Side-chain swaps in a minibinder against a bacterial oxidoreductase

The target is a bacterial oxidoreductase molybdopterin-binding domain-containing protein.

Target sequence: MKRPDQVRAAHDQGLGDRVPPGQFLTTKFPVLTYGPEPKIDLNTWEIRVFGLVEREITLNWEQFSQLKWTTTLTDFHCVTQWSQLDNTWEGVSMPDLLAAAGPKPETKFIMAHCFGGYTTNLPLDLAMKEGILAHRQEGEPLGMSHGWPLRLVVPSIYGWKSAKWVNGIELMAEDSPGFWEQRGYHNEGDPWQEERFWPELTK

Starting minibinder sequence: GRRELLRFLRDVHQLVRAVIRAQYENGDYLTADEVRAVLDEANREAPGLDVRIEQETEHEVIVRFTAGPHEMKLELPVDPPR

Backbone model:
């Protein structure tokens, strides 16, 4: 019944290296949302790539859907202390989204922009390495509360950086905090360092 | 203000963690009644946080956390009654 030994069994199978400190495994994906969910109509949906680019681009849903789509298998770590292993995400990689825009060489960071005004920042190199603009999770289109129609997924950092309802990628030379980073959440959000809140709030 | 928001966030994190930990220790999802019991106990340490639990389907509860102007919604999978 109660499974303290599930952590030990996962560790014995080599899964212990995949579960960051302070996290509990879950087999289903809980959803936490601050404030109202946006209302999104695919007929008017657009995503912008802008800032330090050679060309700003705007794609409607049809144009976005014609980009190269890929599938990744990754783990997901939420700041509220749950992790789910082996999530399949389908969508467009960050490199494939940004290619036509031509990021300028001084770009070091991005800001993800979302319907409703949510924002979150992360390094460009991390976004390029592992970021995916996902429409499907576990073989099904995202539900509305899961970020339909599009969620940025950045698996190596806490889930608030995997922005739901993303509609813009801004390229920046210098870092700037997004919504939660301005409001007490850690700027980087590394689960392996338990970077949940501003350092001065964690003591 | 910011202090109130931070208190809200910490309280919500504490309650969500309590549910997630209870699910993990149970080895499966909780029932809606078990979620309510865990949240009621955890909320004793967060007296300024209003917690409401709704169930639209037998497989999920909606937990609404509010304090002043702040609201978070948790959509949490549950098991049917045992």
């Amino acid at each position: 019944m109660k499974r303290p030994d599930q952590v030990r069994a996962a560790h014995d199978q080599g899964l212990g290296d995949r579960v960051p400190p302070g996290q509990f495994l879950t087999t289903k994906f809980p959803v936490l949302t601050y404030g109202p969910e946006p209302k999104i109509d695919l007929n008017t949906w657009e995503i912008r790539v802008f800032g330090l680019v050679e060309r700003e681009i705007t794609l409607n849903w049809e144009q976005f859907s014609q980009l190269k789509w890929t599938t990744t298998l990754t783990d997901f770590h939420c700041v509220t202390q749950w992790s789910q292993l082996d999530n399949t995400w389908e969508g467009v990689s960050m490199p494939d989204l940004l290619a036509a825009a031509g990021p300028k060489p001084e770009t070091k960071f991005i800001m993800a922009h979302c319907f409703g005004g949510y924002t979150t920042n992360l390094p460009l190199d991390l976004a390029m390495k592992e970021g995916i603009l996902a429409h499907r999770q576990e073989g099904e289109p995202l539900g509305m509360s899961h970020g339909w129609p599009l969620r940025l997924v950045v698996p190596s950092i806490y889930g608030w950086k995997s922005a739901k309802w993303v509609n813009g990628i801004e390229l920046m030379a210098e870092d700037s905090p997004g919504f939660w980073e301005q409001r007490g959440y850690h700027n980087e959000g590394d689960p392996w360092q338990e970077e949940r809140f501003w350092p001065e709030l964690t003591k | 203000g910011r202090r109130e928001l931070l208190r809200f966030l910490r309280d919500v994190h504490q309650l969500v963690r309590a549910v997630i930990r209870a699910q993990y220790e149970n080895g499966d999802y909780l029932t809606a009644d078990e979620v309510r019991a865990v949240l009621d106990e955890a909320n004793r340490e967060a007296p300024g946080l209003d917690v409401r639990i709704e169930q639209e389907t037998e497989h999920e509860v909606i937990v609404r956390f509010t304090a002043g102007p702040h609201e978070m919604k948790l959509e949490l999978p549950v098991d049917p009654p045992r």

Every structure and outcome described here is a computed prediction, and none rests on a binding measurement.

1. The first mutant combines H70R and K73R in the binder's third strand and is predicted to bind more weakly than the starting design. His70 hydrogen-bonds to target Tyr34, whereas Arg70 only grazes it. Arg73 keeps the lysine's backbone pairing with target Thr33 and its salt bridge to target Glu37. The lost bond to Tyr34 is a plausible cause, though the swaps are not tested separately. The starting sequence remains the working design.

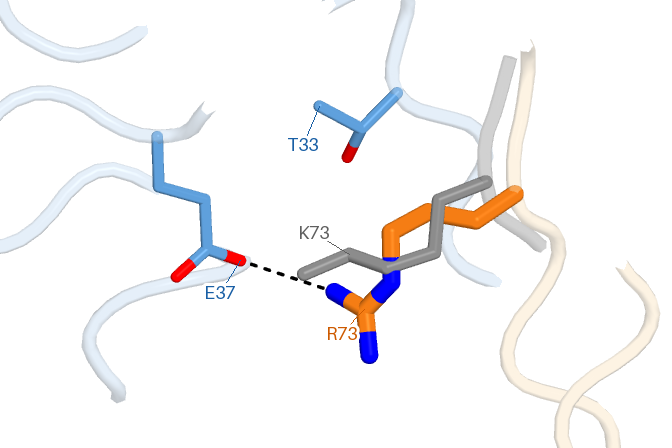
The K73R swap beside target Thr33 and Glu37, with the old side chain in gray, the new one in orange and target residues in blue. Only one of the repeated predictions is pictured each time, with dashes for its possible hydrogen bonds; the text counts only contacts that most of the models share.

2. With E71V and L76A, also in the third strand, predicted binding weakens. Val71 preserves the backbone hydrogen bond to target Gly35, but the short Ala76 gives up the leucine's packing against target Pro30. The salt bridge from binder Lys73 to target Glu37 also disappears. Either swap could be responsible, and neither is kept.

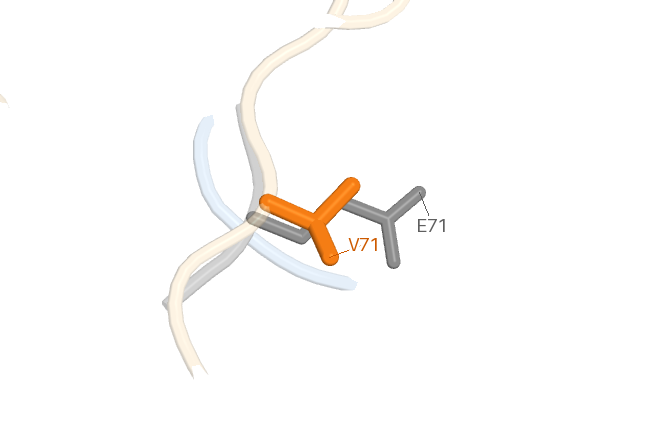
The E71V swap, with no target residue near enough to be drawn.

3. Pairing L76M with P77I gives a mutant expected to bind more weakly. Ile77 rests against target Lys28 as the proline does, while Met76 has no steady hold on target Pro30. Both alanine and methionine lose this contact, which suggests that leucine's branched shape suits the spot, although each comes with a second swap. The working design is unchanged.

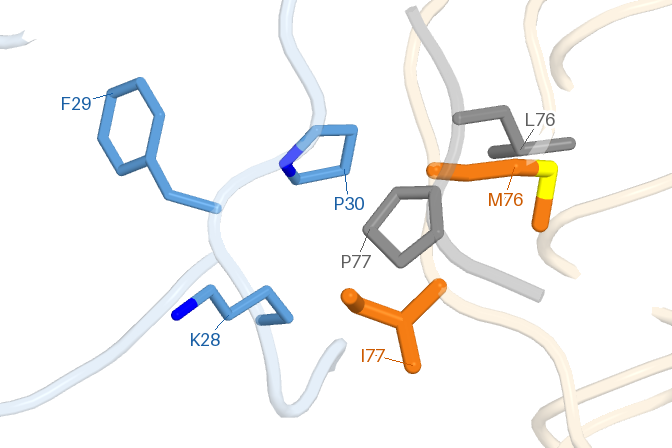
The L76M and P77I swaps with target Lys28, Phe29 and Pro30.

4. The mutant carrying R17P and I20M in the first helix is predicted to bind more tightly. Pro17 gives up the arginine's hydrogen bond to target Gln81 but lies against both Thr80 and Gln81. Met20 retains the isoleucine's contacts with target Phe24 and Trp82 and also reaches Pro30. A longer, flexible side chain may fill this nonpolar patch better, whereas proline usually strains a helix, but this mutant alone cannot divide the credit. Both swaps enter the working design.

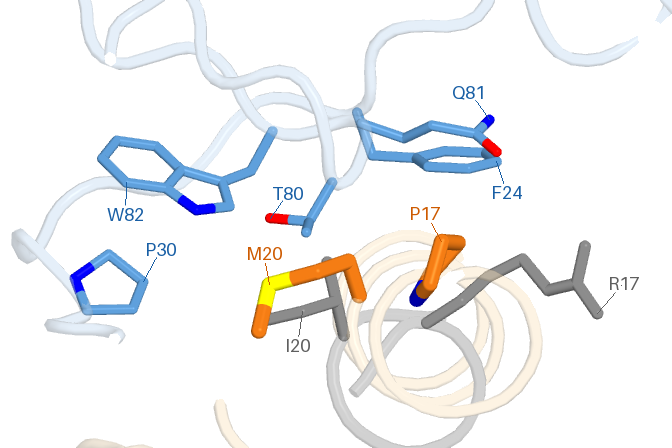
The R17P and I20M swaps among target Phe24, Pro30, Thr80, Gln81 and Trp82.

5. Introducing P17N and R21W into that helix makes predicted binding far weaker. Asn17 hydrogen-bonds to target Gln81 but leaves Thr80, and Trp21 meets target Phe24 as the arginine does. Nearby, binder Gln23 loses its hydrogen bond to target Thr26, and binder Tyr24 parts from target Leu25. The pair may disturb how the helix sits, and it is discarded.

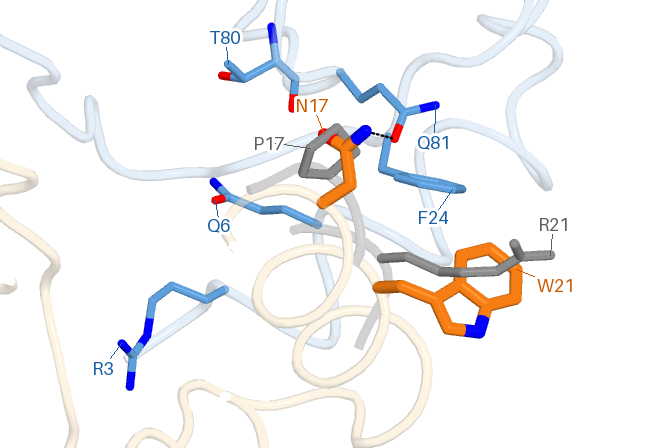
The P17N and R21W swaps with target residues including Phe24, Thr80 and Gln81.

6. R10M, in the first helix, leaves predicted binding about the same. The arginine's hydrogen bond to the backbone of target Glu200 gives way to methionine packing against target Phe197. A polar contact seems to be traded for a nonpolar one of similar worth, and the working design retains Arg10.

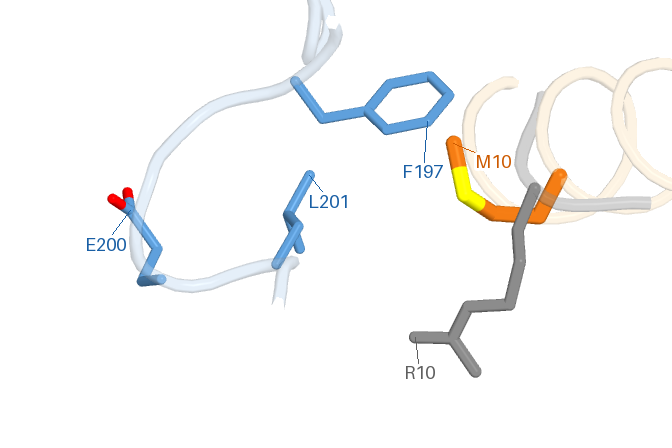
The R10M swap near target Phe197, Glu200 and Leu201.

7. A mutant with both P17F and E71V is computed to bind far more weakly. Phe17 keeps target Gln81 but exchanges Thr80 for target Phe24, which binder Met20 no longer touches, so the new ring may compete with its neighbor. Val71 again preserves the backbone bond to target Gly35, and again binder Lys73 loses its salt bridge to target Glu37. That recurrence hints at an indirect role for binder Glu71, but neither swap is isolated, and both are dropped.

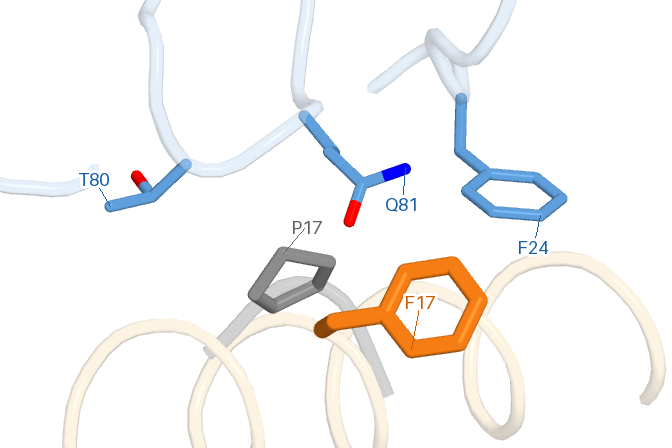
The P17F swap with target Phe24, Thr80 and Gln81.

8. Y24K, late in the first helix, is enough on its own to make predicted binding much weaker. The binder's tyrosine lies against target Phe24 and Leu25, while lysine reaches only Phe24. A broad aromatic ring probably covers these hydrophobic residues in a way that a slender, charged chain cannot. Tyr24 stays.

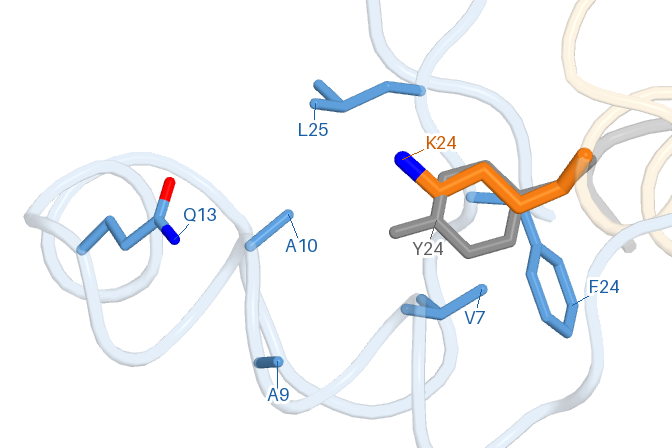
The Y24K swap with target residues including Val7, Phe24 and Leu25.

9. The L6N mutant, altered near the start of the first helix, is predicted to bind more weakly. Asn6 still touches target Leu201, but a polar amide is presumably a poorer partner for that side chain than another leucine. Binder Arg2 also loses its packing against target Trp198, and the swap is not adopted.

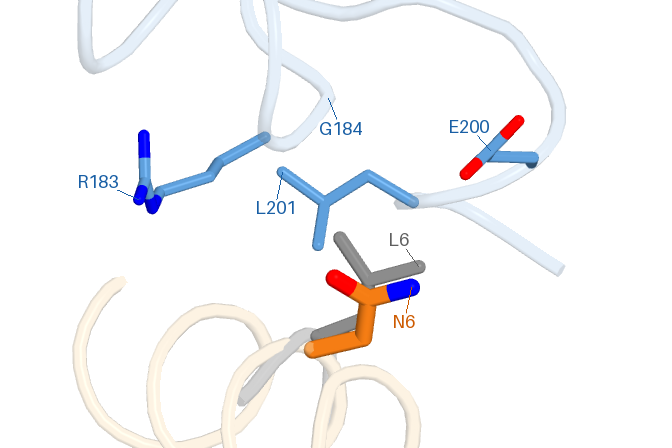
The L6N swap beside target Arg183, Gly184, Glu200 and Leu201.

10. When L6N is combined with V16E, the mutant is expected to bind far more weakly than the working design. Asn6 remains against target Leu201, and Glu16, midway along the helix, adds a hydrogen bond to the valine's contact with target Thr80. Because L6N alone costs less, the further decline points to V16E. The likely reason is that partly burying a carboxylate costs more than the new bond repays. Neither swap is carried forward.

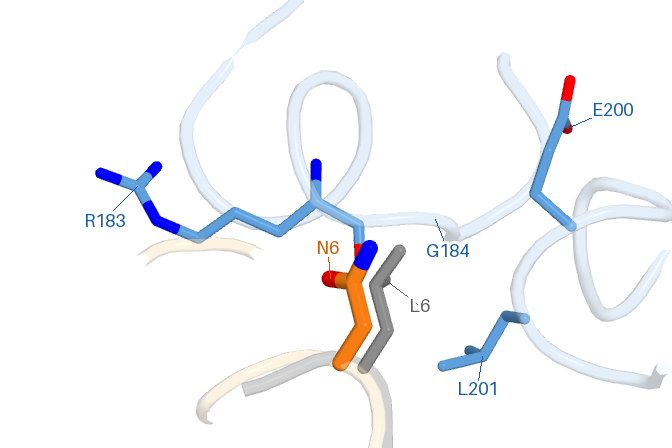
The L6N swap of this double mutant, with target Arg183, Gly184, Glu200 and Leu201.

11. V16I makes no appreciable difference to predicted binding. Isoleucine keeps the contact with target Thr80 and extends to target Leu32, while binder His13 loses its packing against target Val79. The position apparently has room for a slightly larger nonpolar side chain without profiting from it, so Val16 remains.

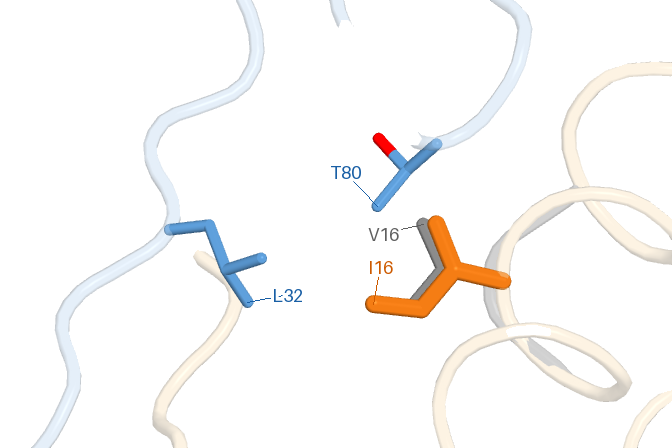
The V16I swap with target Leu32 and Thr80.

12. With E45G in the second helix, the binder is predicted to hold the target about as tightly as before. Neither glutamate nor glycine makes a lasting contact with the target, which probably explains the indifference, even though glycine tends to destabilize helices. The working design keeps Glu45.

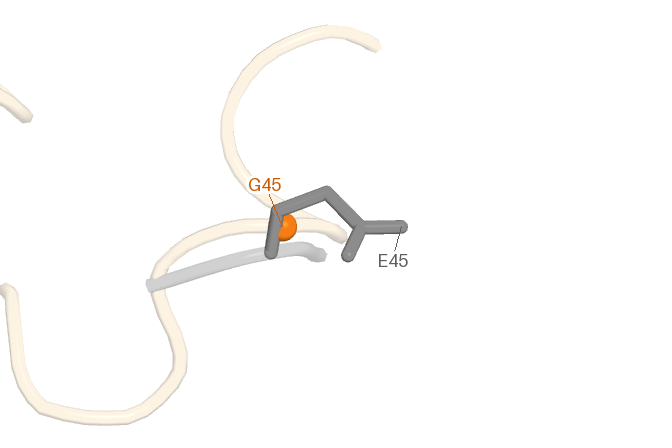
The E45G swap, too far from the target for any of its residues to appear.

13. E25R reverses a charge at the end of the first helix, and the mutant is predicted to bind more tightly. Neither side chain touches the target steadily, so direct contacts do not explain the gain. Around it, binder Gln23 gains a hydrogen bond to the backbone of target Leu25 and packing against target Thr26, and binder Met20 shifts from target Phe24 to Thr26. Binder Tyr29 meanwhile releases target Thr27 and Lys28. The benefit may come from this local resettling, and Arg25 joins the working design.

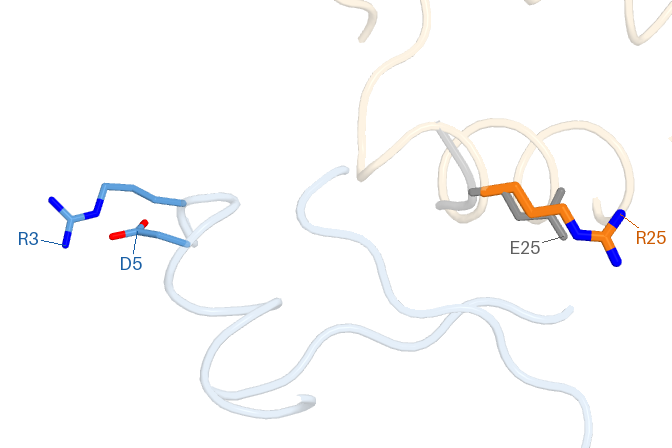
The E25R swap with target Arg3 and Asp5.

14. P17R restores the original arginine, with essentially no change in predicted binding. Arg17 lies against target Phe24 and Gln81, in place of the proline's Thr80 and Gln81. Since the two residues perform alike here, the gain in the fourth mutant more likely comes from I20M, although the background now includes Arg25. Pro17 is retained.

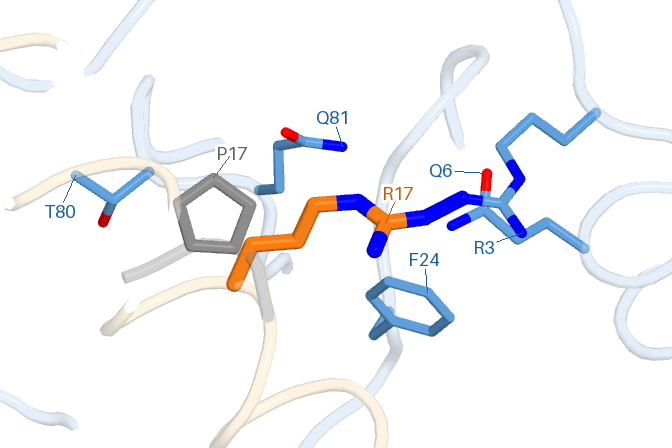
The P17R swap with target residues including Phe24, Thr80 and Gln81.

15. The L74M mutant, changed in the third strand, is modelled as binding far more weakly. Methionine touches target Leu32 just as leucine does, so the local contact leaves the size of the loss unexplained. Farther off, binder Leu9 parts from target Tyr185, binder Met20 moves from target Thr26 back to Phe24, and binder Gln23 loses its bond to the backbone of target Leu25. The shape of Leu74 may help seat strand and helix together, and it stays in place.

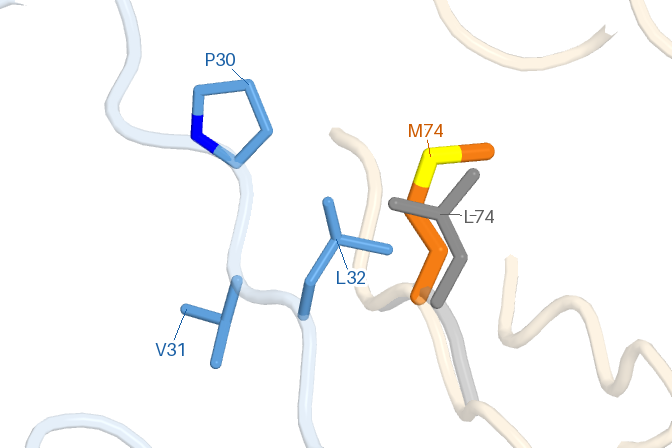
The L74M swap beside target Pro30, Val31 and Leu32.

16. Y24D yields a mutant predicted to bind much more weakly. Asp24 still touches target Phe24 and gains packing and a hydrogen bond with target Thr26, but it loses target Leu25. Binder Gln23 also forfeits its hydrogen bonds to target Leu25 and Thr26. As charges of both signs fare badly at this position, the missing aromatic surface is the likeliest common cause. The swap is rejected.

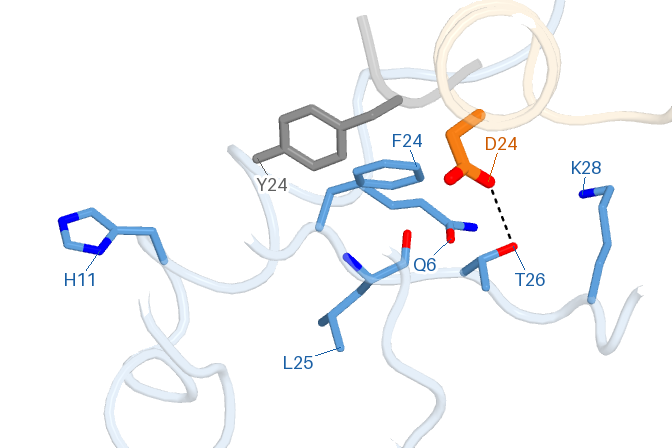
The Y24D swap with target residues including Phe24, Leu25 and Thr26.

The best design overall carries R17P, I20M and E25R. Its interface is modelled with confidence, and it is predicted to bind more tightly than the starting design.

Final minibinder sequence: GRRELLRFLRDVHQLVPAVMRAQYRNGDYLTADEVRAVLDEANREAPGLDVRIEQETEHEVIVRFTAGPHEMKLELPVDPPR

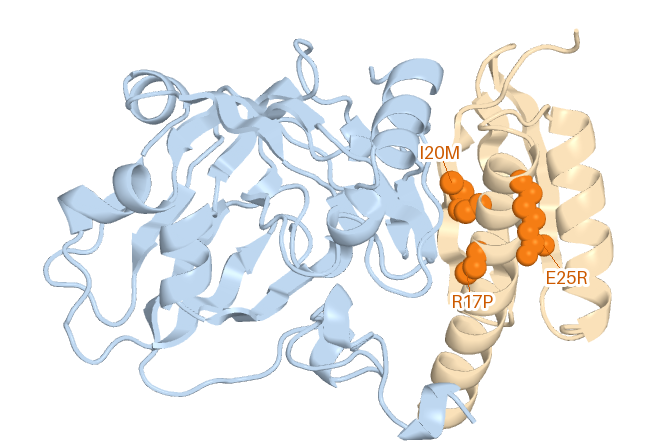
The whole final complex, with the target in pale blue, the binder in pale orange and the side chains that differ from the start as orange spheres.

The predictions favor a binder that engages this target mainly through its first helix and third strand. On the helix, they favor nonpolar side chains: Leu6 against target Leu201, valine or isoleucine at position 16 against target Thr80, and probably methionine at position 20 against target Pro30 and Trp82. Binder Tyr24 supplies an aromatic ring for target Phe24 and Leu25. Arginine is preferred to glutamate at binder position 25, apparently for indirect reasons, while position 10 accepts arginine or methionine and position 17 proline or arginine. Binder Leu5, Phe8, Leu9 and His13 also meet target aromatic residues, including Tyr34, Trp180 and Tyr185, but their preferences are untested.

On the strand, binder residues 71, 73 and 75 pair through their backbones with target Gly35, Thr33 and Val31. The predictions clearly favor leucine over methionine at position 74, facing target Leu32. Less certainly, because the evidence comes from double mutants, they favor keeping binder His70, Glu71 and Leu76, and disfavor P17N with R21W and P17F with E71V. The clearest things to avoid are asparagine at position 6, glutamate at position 16 and a charged replacement for Tyr24, even where the new side chain offers an extra hydrogen bond.